The target is a DUF600 family protein from Burkholderiaceae, possibly a single domain of a longer chain. Its binding site combines strand residues such as Val44, Arg45 and Leu56, a helix bearing Arg63, Asp67 and Met70, and loops around His42, Thr60 and Leu117.

Target sequence: MNDHATELVIALAKHVIGQMQITFSGWSEVYIRFDAPSDFQHGVRASYATTSGVQLISTTQHRDFIDGIMRIGTQLRDALSNNGRKFCVGLLRANSRFSYRMDYEWDDPTKWNITKLNGASGFPDGLDALAPLD

Starting minibinder, 77 residues: MSEAEKVAKEFIEIAKTGTKEEIRKATVKAAKILIKEYGKNPYHADLIKALRKIAKNPEKYKVEEVIEVVDRVMSRR

The binder meets this site mainly through its fourth helix and C-terminal tail, with further contacts from its first helix and the loop holding its Tyr43. All structures and binding changes here are computed predictions, not measurements. Each candidate is built on the baseline, the best design so far, and compared with it.

In terms of predicted binding, changing binder glutamate 5 to tyrosine is neither a gain nor a loss relative to the baseline. Glu5, in the first helix, only grazes the target's Arg63. The tyrosine rests against Arg63 and Thr60 and hydrogen bonds to the Thr60 backbone, but it gives up a charge that complements the arginine, which may offset those contacts. Glu5 stays.

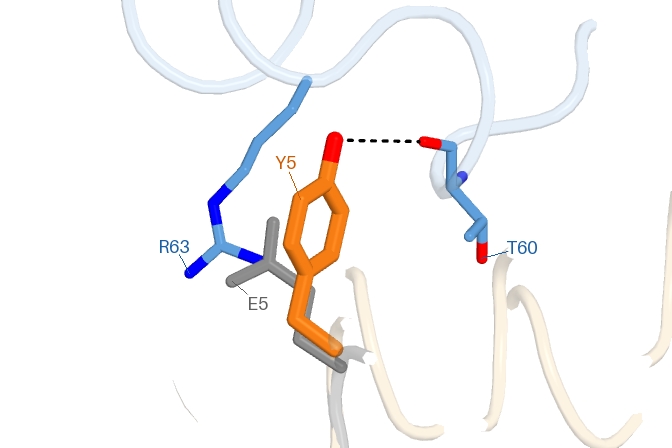
Glutamate 5 to tyrosine beside target Thr60 and Arg63, with the old side chain gray, the new one orange and target residues blue. Throughout, dashed lines are the polar contacts of just the one model drawn; some don't hold up in repeat predictions, and the text doesn't count them.

With binder lysine 9 changed to arginine, predicted affinity holds at the baseline level. One helical turn along from Glu5, either side chain lies against the target's Thr60. Both are long and positively charged, and arginine's larger head group finds no new partner, so Lys9 is kept.

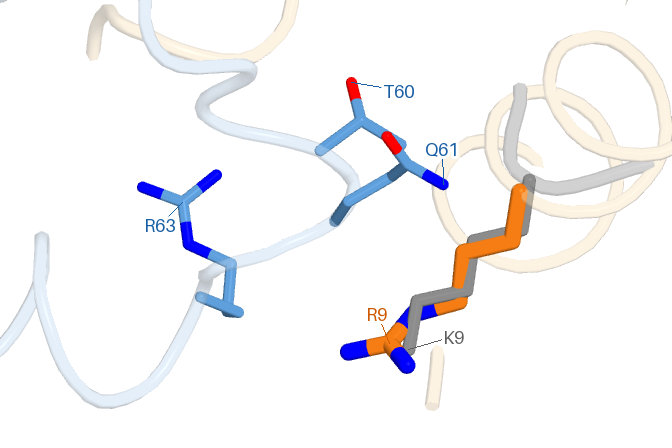
Lysine 9 to arginine, with target Thr60, Gln61 and Arg63.

Changing aspartate 71 to serine and arginine 77 to alanine yields a far looser binder in the model. In the fourth helix, Asp71 hydrogen bonds to the target's Ser58 and Thr60 side chains and to the backbone of Thr59 and Thr60. At the binder's tip, Arg77 forms a salt bridge with target Asp67 and lies against His42 and Met70. With both shortened, the model cannot place the binder reliably. Either loss could be responsible, and both substitutions are dropped.

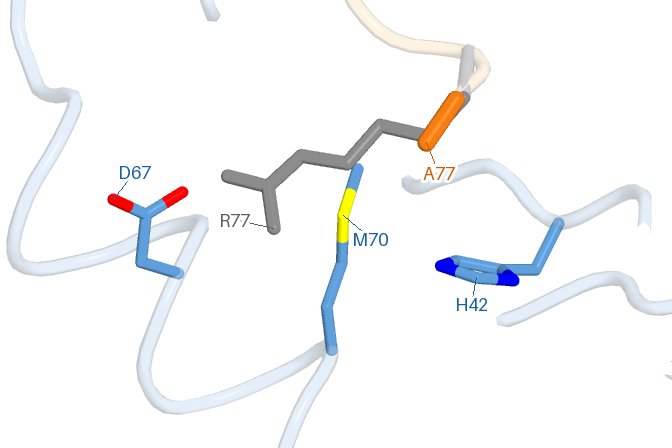
Arginine 77 to alanine, with target His42, Asp67 and Met70.

A binder with tyrosine 43 changed to aspartate and serine 75 to methionine is predicted to be comparable to the baseline. Tyr43 leans on the target's Pro37 and Gln41 and hydrogen bonds to the His42 backbone, whereas aspartate hardly reaches Gln41. Near the end of the fourth helix, Met75 spreads over target Gly43, Thr59 and Met70 but lacks serine's backbone hydrogen bond with Val44. Gains and losses may cancel, and neither substitution is adopted.

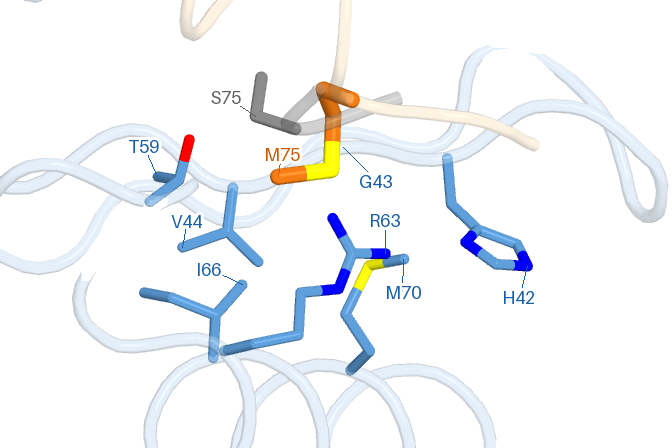
Serine 75 to methionine, with target residues including Gly43, Val44, Thr59 and Met70.

The next candidate models binder arginine 72 to glutamate, which appears to enhance binding. Arg72, in the fourth helix, presses against the target's Arg45, placing positive charges side by side. Glutamate keeps the contact and forms a salt bridge, while binder Glu68 loses its own bridge to Arg45. Replacing repulsion with attraction is the likely benefit, and Glu72 enters the baseline.

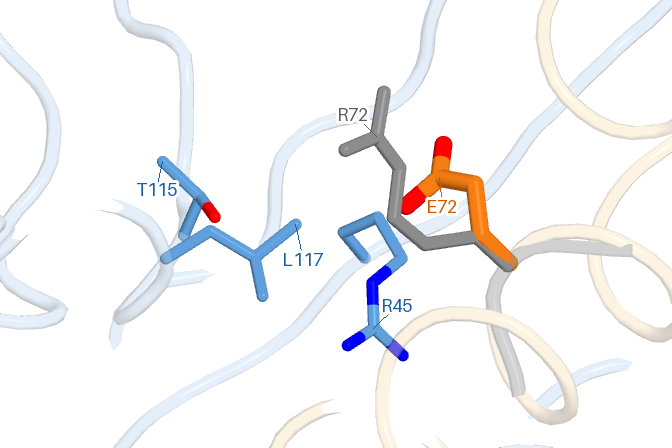
Arginine 72 to glutamate, with target Arg45, Thr115 and Leu117.

For predicted binding, binder aspartate 71 to glutamine is a large step backward. Glutamine still hydrogen bonds to the target's Ser58 but loses the side-chain bonds to Thr60 and to the backbone of that loop. The binder's Lys9 and Ile12 also slip off Thr60. A short carboxylate seems suited to gathering the loop's closely spaced donors in a way that a longer, neutral amide is not. Asp71 remains.

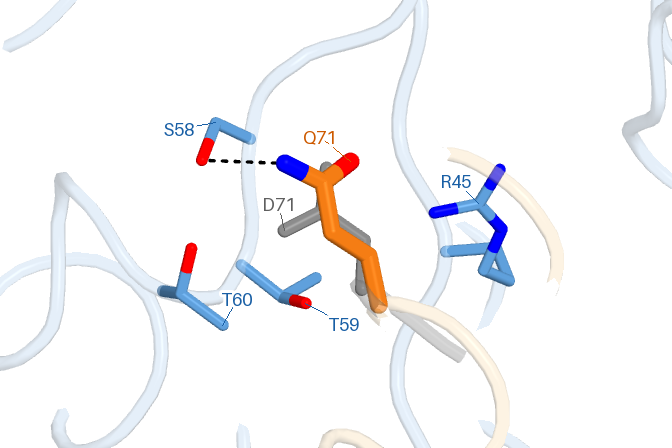
Aspartate 71 to glutamine, with target Arg45, Ser58, Thr59 and Thr60.

When binder serine 75 goes to glycine, computed affinity improves over the baseline. In the current baseline, Ser75 merely rests on the target's Thr59. Glycine uses its backbone to hydrogen bond with Thr59 and with the backbone of Val44, the latter a bond also seen in the starting design. Its flexibility may help the end of the helix settle against the target's strand. Gly75 is carried forward.

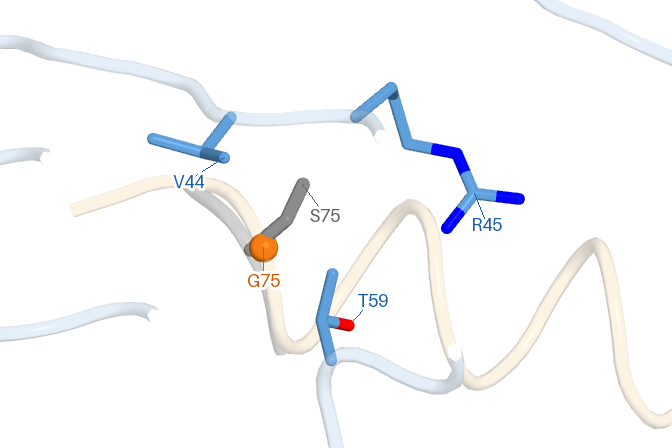
Serine 75 to glycine, with target Val44, Arg45 and Thr59.

Changing isoleucine 33 to threonine and histidine 44 to tyrosine gives a binder predicted to be tighter. Position 33 is in the binder's second helix, and position 44 is in the loop beside its Tyr43. Neither holds a lasting contact with the target before or after, so the contacts do not explain the gain. An effect on the binder's own fold is possible, though it cannot be assigned to either substitution. Both join the baseline.

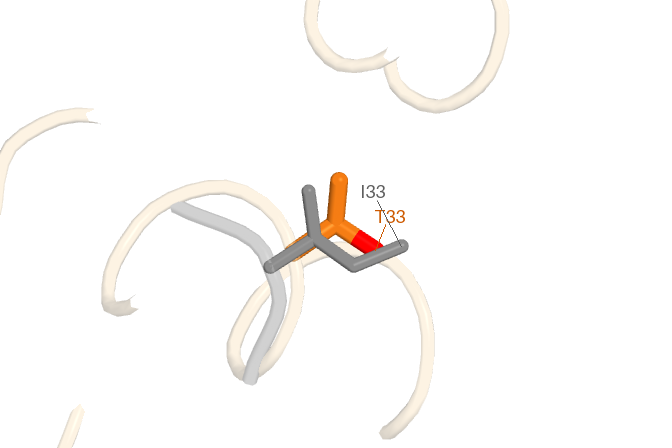
Isoleucine 33 to threonine, with no target residue near enough to be drawn.

The binder with alanine 8 changed to threonine is a comparable hit to the baseline in the model. This first-helix position only brushes the target's Thr60, and threonine's added hydroxyl and methyl groups bring no firmer contact. Ala8 is retained.

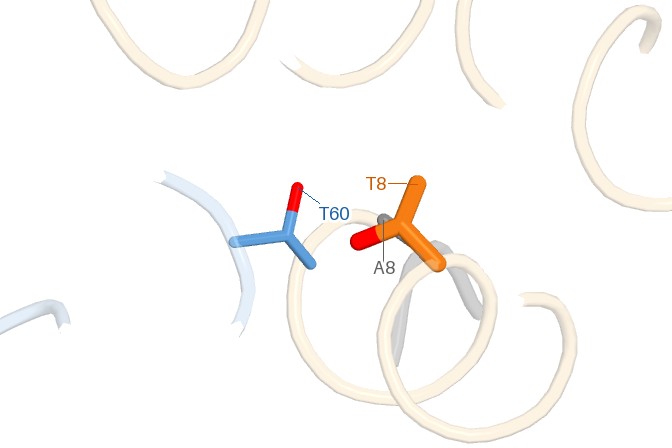
Alanine 8 to threonine, with target Thr60.

Modelling binder tyrosine 43 to lysine appears to leave binding unaffected. Lysine gives up the ring's contact with the target's Pro37 and the hydrogen bond to the His42 backbone, but it stays against Gln41 and bonds to the Phe40 backbone. This loop seems to offer alternative ways of making contact. The baseline keeps Tyr43.

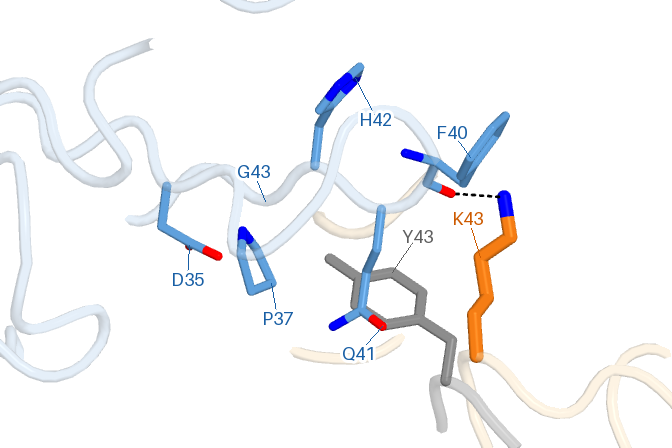
Tyrosine 43 to lysine, with target residues including Pro37, Phe40, Gln41 and His42.

In predicted binding, binder alanine 8 to glycine is a step backward from the baseline. Both residues make only glancing contact with the target's Thr60, so no lost interaction accounts for the result. Glycine within a helix tends to destabilize it, and it may loosen the first helix more than alanine or threonine does. The substitution is discarded.

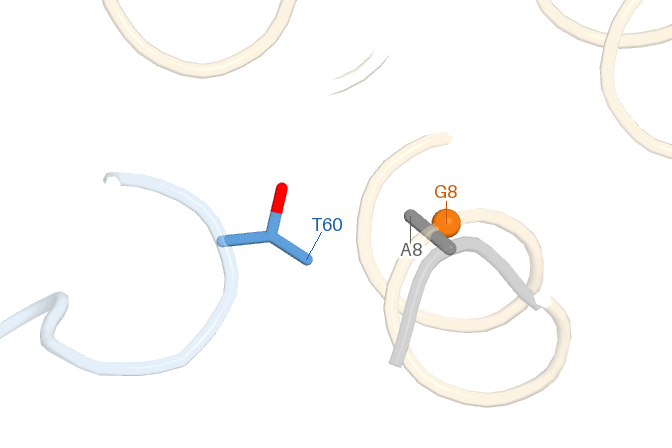
Alanine 8 to glycine, with target Thr60.

With binder glutamate 13 changed to lysine and valine 70 to isoleucine, predicted affinity is retained. Glu13, in the first helix, skims the target's Gln61, and lysine has no persistent contact at all. In the fourth helix, isoleucine remains as marginal to target Thr60 as valine is. Both positions lie at the fringe of the interface, and neither substitution is kept.

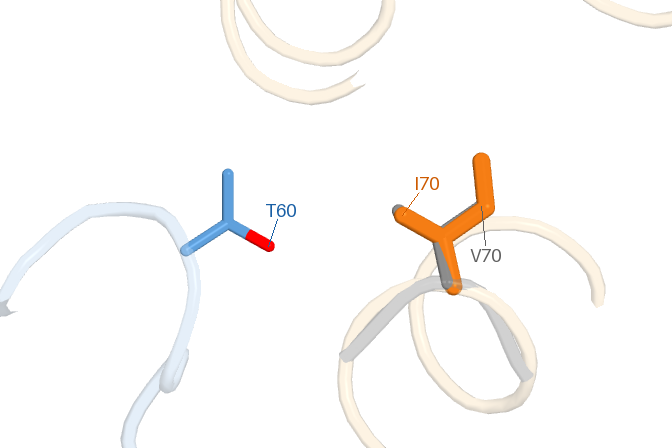
Valine 70 to isoleucine, with target Thr60.

Changing glutamate 68 to tryptophan and glycine 75 to threonine yields a much looser binder in the prediction. Binder Glu68, in the fourth helix, lies against the target's Leu56, Thr115 and Leu117, hydrogen bonding to Thr115 and the Lys116 backbone. Tryptophan covers more surface, including target Ser47, Gln55 and Ile114, but loses those hydrogen bonds and the Leu117 contact. Thr75 touches target Val44 and Thr59 without glycine's backbone bonding pattern, and binder Asp71 loses its backbone bond to Thr59. The added bulk may displace the helix, though the blame cannot be divided. Both substitutions are dropped.

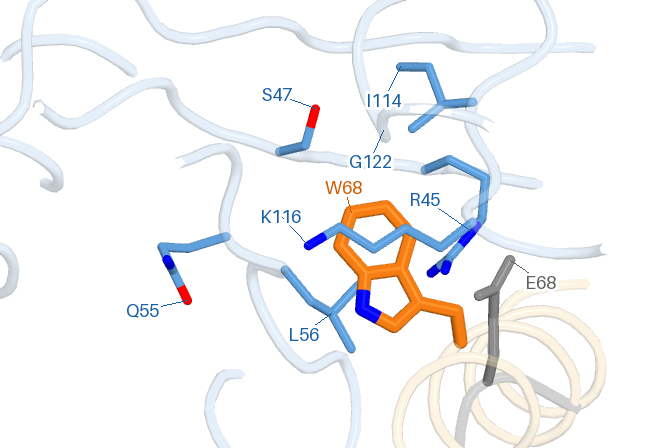
Glutamate 68 to tryptophan, with target residues including Arg45, Leu56, Ile114 and Lys116.

A binder with glutamate 68 changed to glutamine and aspartate 71 to tyrosine is a far weaker hit in the model. Gln68 keeps the hydrogen bond to the target's Thr115 but loses touch with Leu56 and the Lys116 backbone. Tyr71 lies against target Ser58 with none of aspartate's side-chain hydrogen bonds, and binder Ile12 leaves Thr60 and Gln61. The resemblance to the Gln71 candidate points toward position 71, although Gln68 may contribute. The baseline stands.

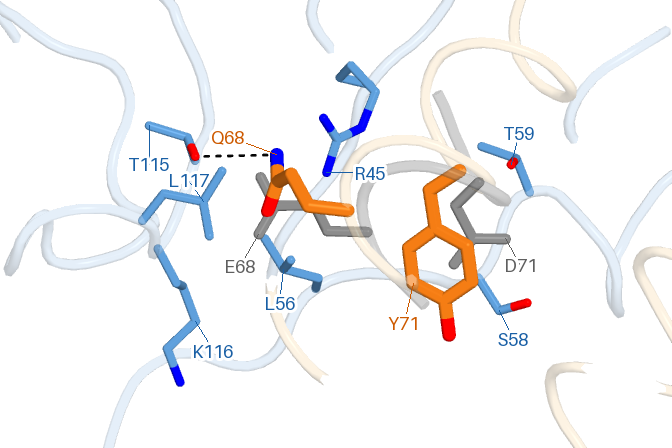
Glutamate 68 to glutamine and aspartate 71 to tyrosine, with target residues including Ser58, Thr59, Thr115 and Lys116.

Here the modelled substitution is binder arginine 76 to lysine, and binding appears unchanged. This tail position has only slight contact with the target's His42, Gly43 and Met70, whichever residue it holds. The charge is preserved and little is at stake, so Arg76 stays.

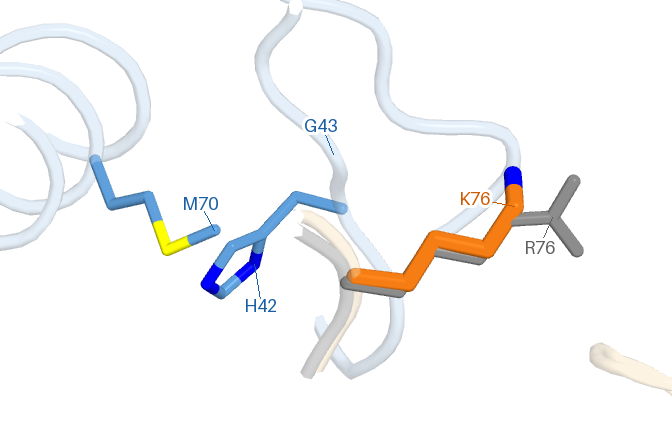
Arginine 76 to lysine, with target His42, Gly43 and Met70.

In terms of predicted binding, binder glutamate 65 to arginine together with aspartate 71 to asparagine is a large setback. Arg65, in the fourth helix, rests on the target's Leu117 just as glutamate does. Asn71 preserves most of aspartate's hydrogen bonds but loses the one to the target's Thr59 backbone, probably because its amide replaces an accepting oxygen with a donor. That bond and the negative charge may matter greatly, but Arg65 also puts positive charge near the target's Lys116 loop and could share the blame. Neither is adopted.

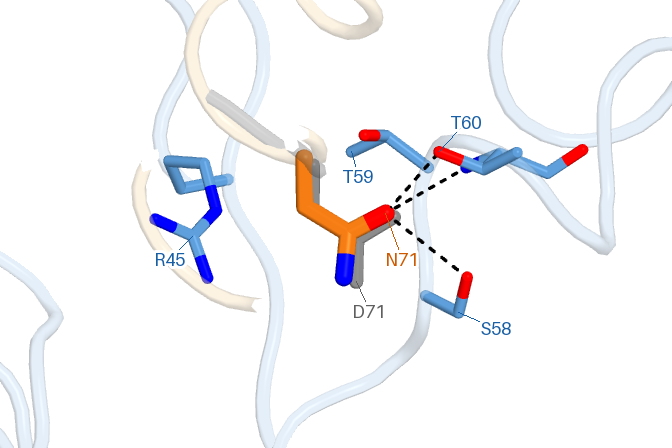
Aspartate 71 to asparagine, with target Arg45, Ser58, Thr59 and Thr60.

With binder methionine 74 changed to lysine, computed affinity stays at the baseline level. Both residues lie against the target's Thr60 from the fourth helix and hydrogen bond to Arg63 through their backbone. Lysine's hydrocarbon stem can evidently stand in for methionine, and the loss of a salt bridge between binder Glu5 and target Arg63 carries no clear cost. Met74 is kept.

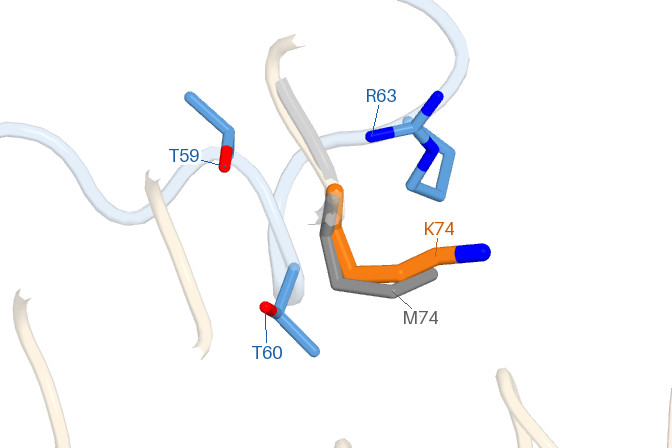
Methionine 74 to lysine, with target Thr59, Thr60 and Arg63.

Changing glutamate 65 to aspartate yields a binder predicted to be equivalent to the baseline. The shorter side chain keeps both the negative charge and the contact with the target's Leu117, so exact length seems unimportant here. Glu65 remains.

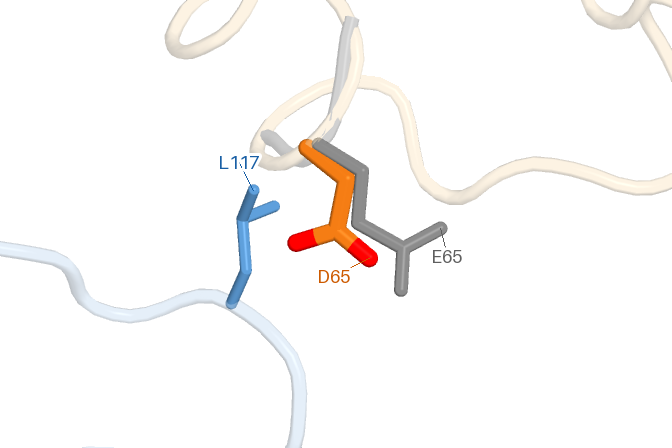
Glutamate 65 to aspartate, with target Leu117.

The best design overall carries isoleucine 33 to threonine, histidine 44 to tyrosine, arginine 72 to glutamate and serine 75 to glycine. It is predicted to bind far better than the starting design, and its interface is modelled with confidence.

Final sequence: MSEAEKVAKEFIEIAKTGTKEEIRKATVKAAKTLIKEYGKNPYYADLIKALRKIAKNPEKYKVEEVIEVVDEVMGRR

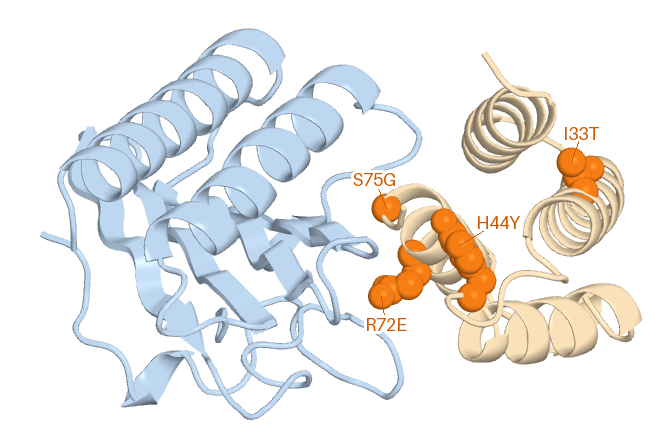
The whole final complex, with the target pale blue, the binder pale orange and the side chains that differ from the start as orange spheres.

The predictions favor a binder whose fourth helix and tail carry the interface. Position 71 calls for aspartate, a short, charged acceptor for the target's loop from Ser58 to Thr60. Every candidate replacing it fares far worse, though only glutamine is tried alone. Position 72 favors an acid opposite target Arg45, and position 75 favors glycine, whose backbone bonds with target Val44 and Thr59. Binder Glu68, which bonds to target Thr115 and Lys116, and binder Arg77, which pairs with target Asp67, look worth preserving, although neither is changed in isolation.

Binder Thr33 and Tyr44 are favored as a pair, for reasons the contacts leave open. Positions 5, 9, 43, 65, 74 and 76 each accept an alternative without predicted gain. The predictions argue against a positive charge facing the target's Arg45, glycine at binder position 8, and trading well-placed hydrogen bonds for bulk along the fourth helix.